# A nanobody interface on an alphaproteobacterial toxin

## The target site

A tryptophan on a helix is the most distinctive residue of this site. Around it lie acidic side chains, a nonpolar surface, an edge strand and a flexible N-terminal segment. The target is a protein annotated as a toxin, from Alphaproteobacteria, and the chain may be one domain of it.

Target sequence: MPAPEKQRYRLTPKALGDLEEIWRYSAETWSSDQADIYIDELSHLFETIAVSPDMARERTEFTPPVRIHPHRSHLIVYTMERDEVIILRLLGGAQNWQAILSALD

The tryptophan is W23. E20 lies on the same helix, D36 and D40 on the next, and Y9 to L11 form the strand. The binder is a nanobody, numbered sequentially along the chain.

Starting binder sequence: QVQLVESGGGLVQAGGSLRLSCTASGRTSLVRYMAWFRQAPGKEREFLATVRWSDGSTYYMDSVKGRFTISRDKGKNTVYLQMDSLKPEDTAVYYCTAGIGDYSSNAYWGQGTQVTVSS

All structures and binding outcomes here are computed, not measured in an experiment. Each variant is compared with the parent sequence, meaning the best design so far.

## The acidic helix and the N-terminal segment

The first variant carries R32->N in CDR1. In the parent sequence, the binder's R32 forms salt bridges with target D36 and D40, packs against both and I39, and hydrogen-bonds to the backbone of D36. Predicted binding verdict, R32->N in the binder: steady. N32 hydrogen-bonds to D40 and S43, and binder S54 gains contacts with D36 and I37. These polar contacts may offset the lost charge pairing. The parent sequence stays unchanged.

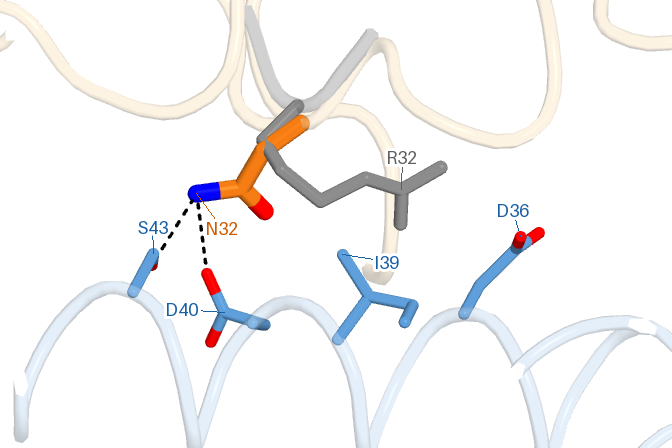
Close-up of R32->N, with the old side chain gray, the new one orange and target residues D36, I39, D40 and S43 blue. Throughout, dashed lines are the polar contacts of just the one model drawn; the text counts only contacts that most of the models share.

The next variant combines Y33->R in CDR1 with G99->S and D102->S in CDR3. Y33 and G99 have no steady target contact, while D102 packs on target M1 and hydrogen-bonds to its backbone. As a result of Y33->R + G99->S + D102->S, predicted affinity decreases sharply. The model finds no dependable placement for this variant, so there are no new contacts to interpret, and the three effects cannot be separated. None is kept.

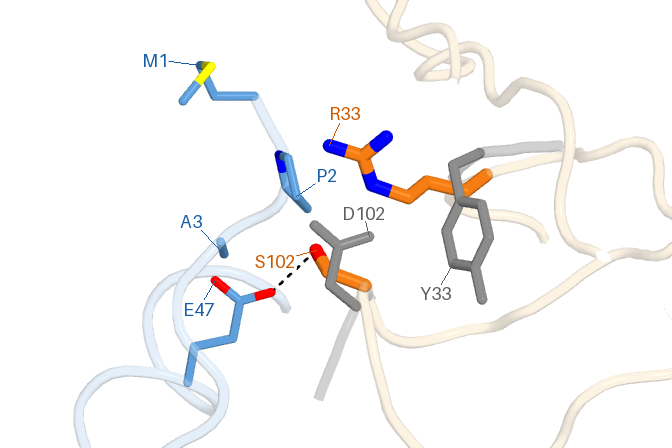
Close-up of D102->S and Y33->R, with target residues M1, P2, A3 and E47.

Y108->Q changes a CDR3 residue at the margin of the interface, where the tyrosine makes only slight contact with target L16. Following Y108->Q, the target is expected to be bound worse than by the parent sequence. The modelled position of Q108 is not reliable. Losing an aromatic ring may matter, but so small a contact does not explain the result. The tyrosine stays.

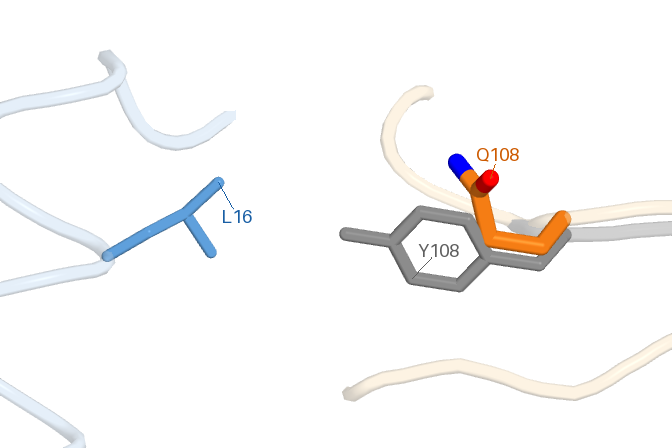
Close-up of Y108->Q, with target residue L16.

## The helix around E20 and W23, and the Y9 strand

R27->N lies in CDR1, where the arginine packs on target E20 and forms a salt bridge with it. Against the parent sequence, the R27->N variant wins on predicted affinity. N27 keeps a hydrogen bond to E20. Nearby, binder L30 exchanges a contact with L16 for one with I39, while binder K74 loses its salt bridge with D33. Asparagine still suits the acidic partner, but these contacts do not explain why it does better than arginine. R27->N is carried forward.

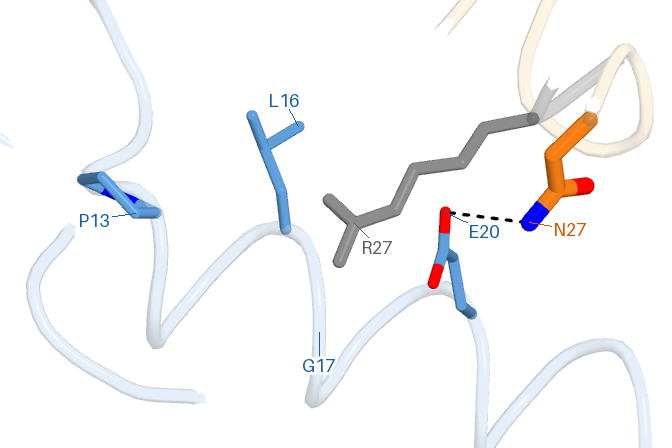
Close-up of R27->N, with target residues P13, L16, G17 and E20.

S29->D changes the CDR1 serine that packs on target W23. Predicted binding verdict, S29->D in the binder: worsened. D29 has no steady target contact, and the whole binder shifts. Binder R32 loses its salt bridge with D40, L30 leaves I39, and I100 leaves L19. A charged side chain is probably a poor partner for the tryptophan's aromatic surface. S29 is retained.

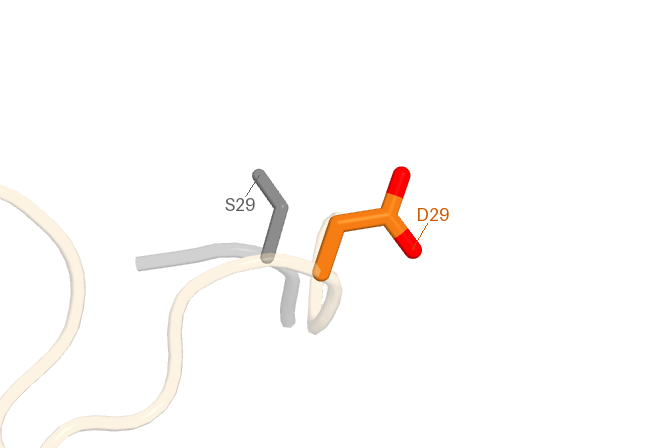
Close-up of S29->D, with the old binder laid onto the new pose and no target residue close enough to be drawn.

Y103->M changes a CDR3 residue beside the target's edge strand. The tyrosine packs on A3, K6, Y9 and E47, and its backbone pairs with that of Y9. As a result of Y103->M, predicted affinity increases. M103 keeps the backbone pairing and the contacts with K6, Y9 and E47, giving up only A3, while binder I100 now also packs on F46. A flexible, nonpolar side chain seems compatible with this mixed surface. Y103->M joins R27->N in the parent sequence.

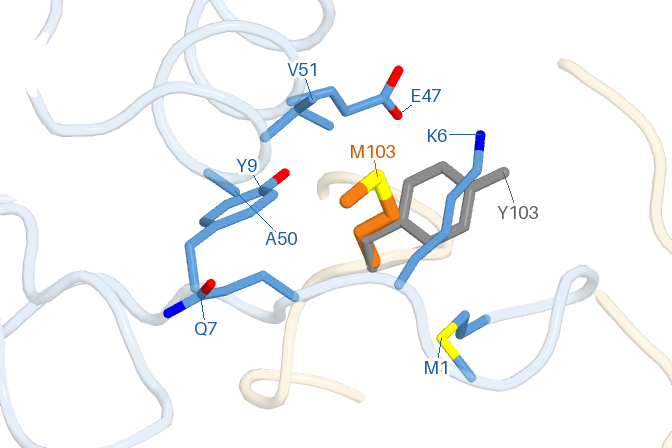
Close-up of Y103->M, with target residues M1, K6, Q7, Y9, E47, A50 and V51.

## The D36 and D40 patch and the nonpolar surface

R32->I returns to the CDR1 arginine, which still holds D36 and D40 through salt bridges and packs on I39. Following R32->I, the target is expected to be bound far worse than by the parent sequence. The model places the binder differently, with I32 against target Q7. Isoleucine can neither pair with the acids nor hydrogen-bond through its side chain, which probably explains the loss. R32 is kept.

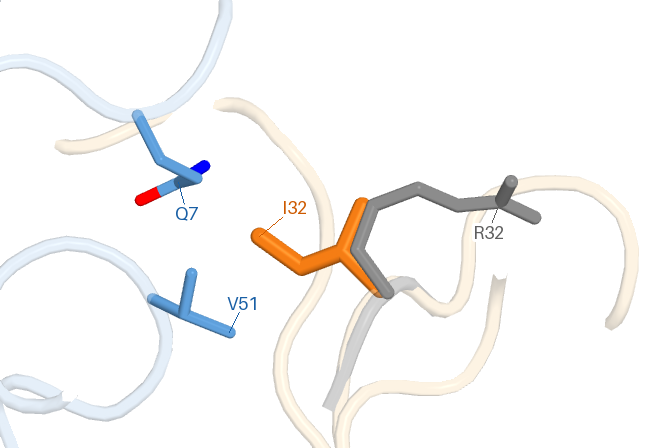
Close-up of R32->I, with the old binder laid onto the new pose and target residues Q7 and V51.

I100->T is in CDR3. The isoleucine packs on target Y9, L19, S43 and F46, and its backbone hydrogen-bonds to S43. Against the parent sequence, the I100->T variant loses heavily on predicted affinity. No trustworthy arrangement emerges for T100. Threonine is smaller and more polar, so it likely fills the space beside L19 and F46 less well. I100 stays in place.

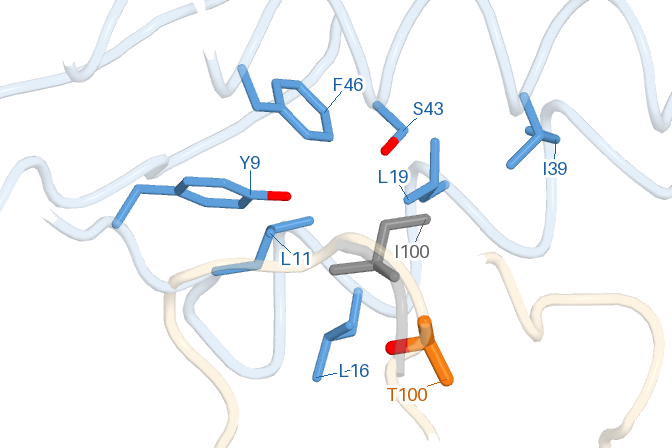
Close-up of I100->T, with the variant laid onto the earlier design's pose and target residues Y9, L11, L16, L19, I39, S43 and F46.

S54->K is in CDR2, where the serine hydrogen-bonds to target D40. Predicted binding verdict, S54->K in the binder: worsened. K54 finds no steady partner, although its charge is opposite to that of D40. The binder shifts: Y33 reaches M1 and F47 reaches P4, but N106 loses L11 and R32 no longer packs on D40. The longer side chain may simply not fit here. The serine remains.

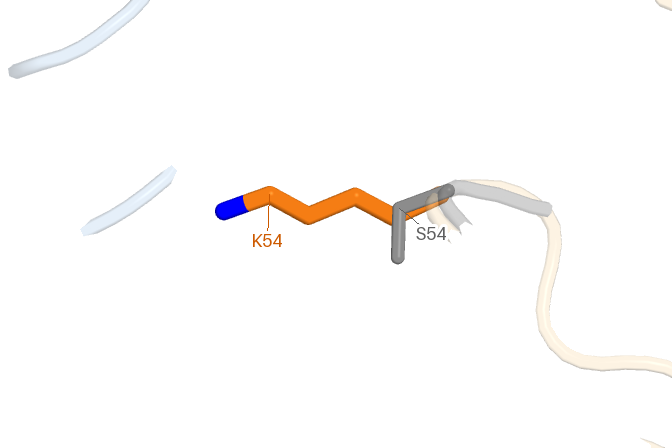
Close-up of S54->K, with the old binder laid onto the new pose and no target residue close enough to be drawn.

Y33->D changes a CDR1 tyrosine that lies near target S43, H44 and E47 with only marginal contact. As a result of Y33->D, predicted affinity decreases sharply. The variant has no well-defined modelled interface. A negative charge near E47 may be unfavorable, though the tyrosine's weak contacts do not account for so large a drop. Y33 is retained.

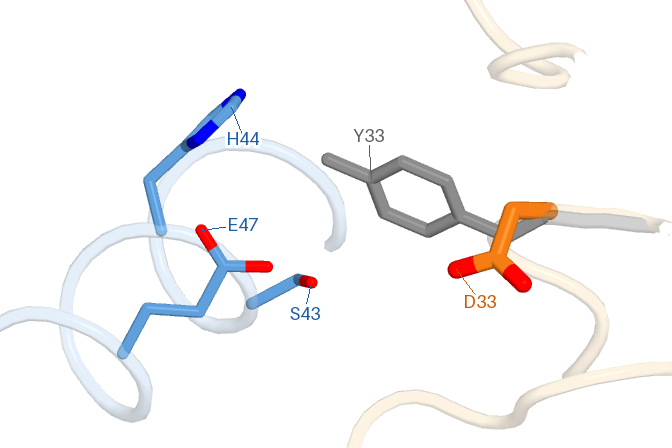
Close-up of Y33->D, with the variant laid onto the earlier design's pose and target residues S43, H44 and E47.

## The N-terminal loop and the edge strand

One variant joins R32->Y, Y59->F in CDR2 and D102->G in CDR3. R32 holds D36 and D40, Y59 has no steady contact, and D102 packs on P2 with its negative charge close to that of E47. Following R32->Y + Y59->F + D102->G, the target is expected to be bound far worse than by the parent sequence. The prediction gives no secure position for any of the new residues. Loss of the arginine's charge may contribute, but the combination does not isolate it. The parent sequence is unchanged.

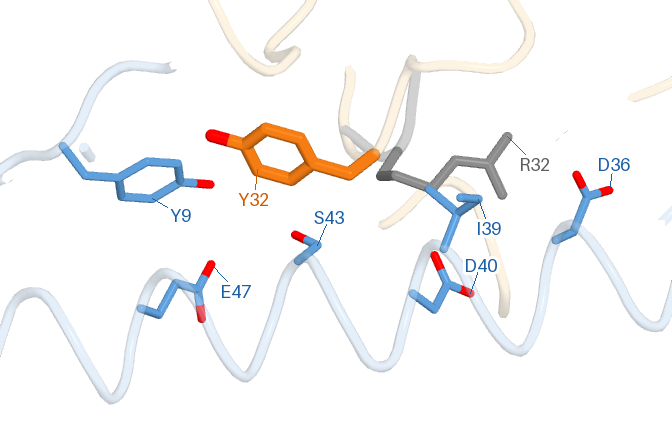
Close-up of R32->Y, with the variant laid onto the earlier design's pose and target residues Y9, D36, I39, D40, S43 and E47.

Another CDR3 variant combines D102->E, S105->T and N106->G. D102 packs on P2, S105 pairs with the backbone of Y9 and hydrogen-bonds to E84, and N106 packs on R10 and L11 and hydrogen-bonds to the backbone of L11. Against the parent sequence, the D102->E + S105->T + N106->G variant loses heavily on predicted affinity. The binder shifts. E102 only grazes M1 and E47, the backbone of T105 bonds to Q7 instead, and G106 touches nothing steadily. Glycine has no side chain to replace asparagine's hydrogen bond, a possible contributor among three changes. None is adopted.

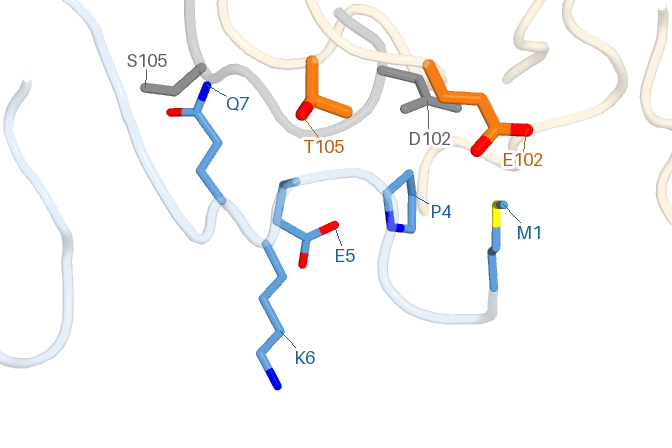
Close-up of S105->T and D102->E, with the old binder laid onto the new pose and target residues M1, P4, E5, K6 and Q7.

The next variant joins S29->F, S54->D and G101->N. S29 packs on W23, S54 hydrogen-bonds to D40, and G101 lies loosely near Y9, S43 and E47. Predicted binding verdict, S29->F + S54->D + G101->N in the binder: far worse. F29 still packs on W23, N101 contacts Y9, and D54 hydrogen-bonds to H44 while sitting close to D40. The binder shifts, and R32 loses its salt bridge with D36. Repulsion between D54 and D40 may contribute, but no single change can be blamed. All three are dropped.

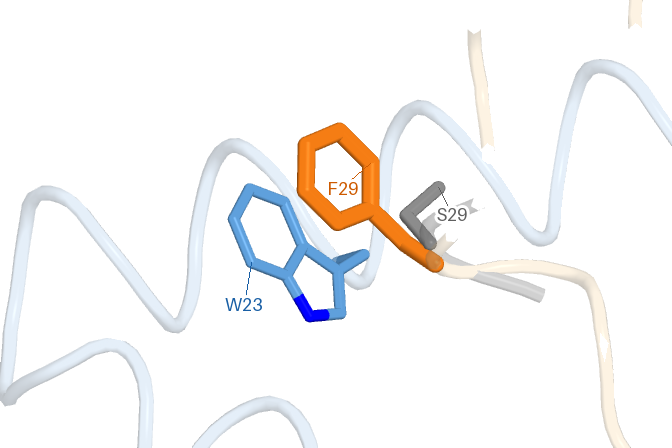
Close-up of S29->F, with target residue W23.

D55->S in CDR2, D102->I and Y108->W come together in the following variant. D55 and Y108 have no steady target contact, while D102 packs on P2 with its charge near E47. As a result of D55->S + D102->I + Y108->W, predicted affinity increases. I102 packs on M1 and P4, while S55 and W108 still make no steady contact. Elsewhere, binder R52 gains a salt bridge with E47, and F47 reaches P4. Replacing an acid near E47 with a nonpolar residue may help, though the three contributions remain unseparated. All three are carried forward.

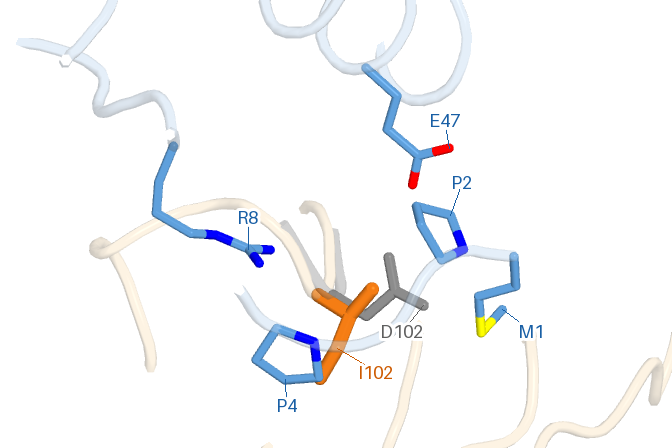
Close-up of D102->I, with target residues M1, P2, P4, R8 and E47.

## The nonpolar surface and the binder's outer contacts

I100->N revisits the isoleucine that packs on target L19, S43 and F46 and uses its backbone to bond to S43. Following I100->N, the target is expected to be bound far worse than by the parent sequence. The modelled complex is too uncertain to show where N100 goes. A polar amide is probably ill suited to the nonpolar surface of L19 and F46. The isoleucine is kept.

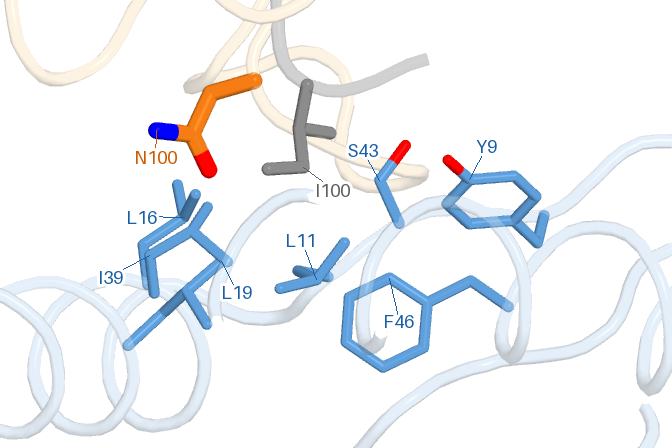
Close-up of I100->N, with the variant laid onto the earlier design's pose and target residues Y9, L11, L16, L19, I39, S43 and F46.

A further variant combines R32->N, Y59->F and N106->I. R32 bridges D36 and D40, Y59 packs on M1, and N106 packs on R10 and L11 while hydrogen-bonding to the backbone of L11. Against the parent sequence, the R32->N + Y59->F + N106->I variant loses heavily on predicted affinity. No credible set of new contacts is available. Isoleucine cannot replace the asparagine side chain's hydrogen bond, but the joint result does not single out that change. The parent sequence stands.

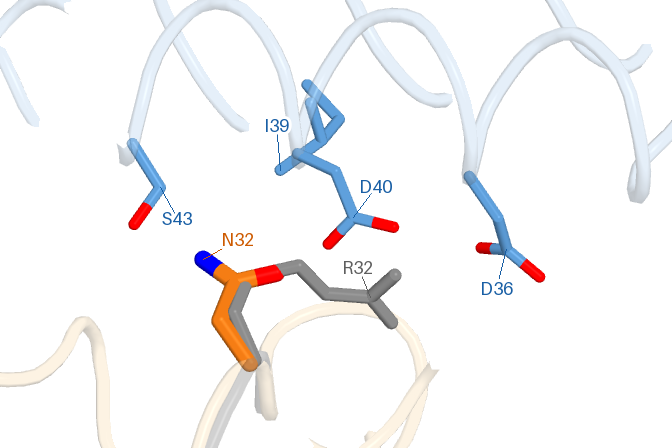
Close-up of R32->N, with the variant laid onto the earlier design's pose and target residues D36, I39, D40 and S43.

## The final complex

The overall best design carries R27->N, Y103->M, D55->S, D102->I and Y108->W, and is predicted to bind far better than the starting binder.

Final binder sequence: QVQLVESGGGLVQAGGSLRLSCTASGNTSLVRYMAWFRQAPGKEREFLATVRWSSGSTYYMDSVKGRFTISRDKGKNTVYLQMDSLKPEDTAVYYCTAGIGIMSSNAWWGQGTQVTVSS

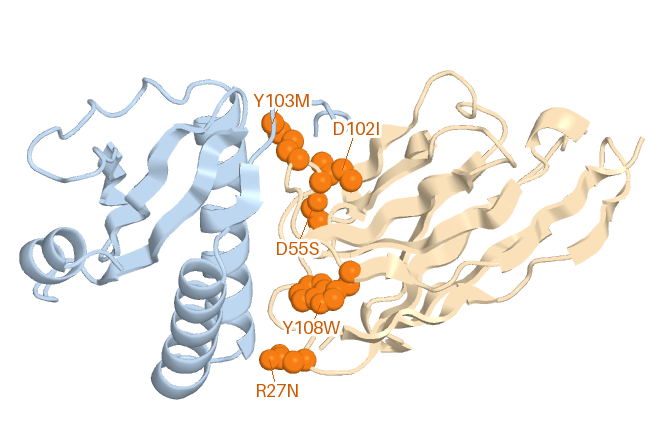
The whole final complex, with the target pale blue, the binder pale orange and the side chains that differ from the start shown as orange spheres.

## What this target wants from a binder

The predictions favor a nonpolar residue at binder position 100, against L19 and F46: threonine and asparagine each fail there alone. Position 32 needs a polar partner for D36 and D40. Arginine serves throughout, asparagine alone matches it in the starting design, and isoleucine does not.

Near W23, a small, uncharged serine at position 29 is favored over aspartate. Serine also suits position 54, beside D40, where lysine does worse. At position 27, asparagine is preferred to arginine opposite E20, for reasons the contacts leave open. Y33 is best left alone, with aspartate clearly disfavored.

Along the N-terminal segment and edge strand, methionine is favored at position 103. Isoleucine at 102 looks promising against M1 and P4, but its benefit is not separated from D55->S and Y108->W. An aromatic residue at 108 is also a reasonable choice, since glutamine does worse. Keeping S105 and N106 preserves their contacts with Y9, E84 and L11, although changes there are tried only in combinations. The main things to avoid are polar replacements at 100, loss of all polar character at 32, and added negative charge near D40 or E47, the last with less certainty.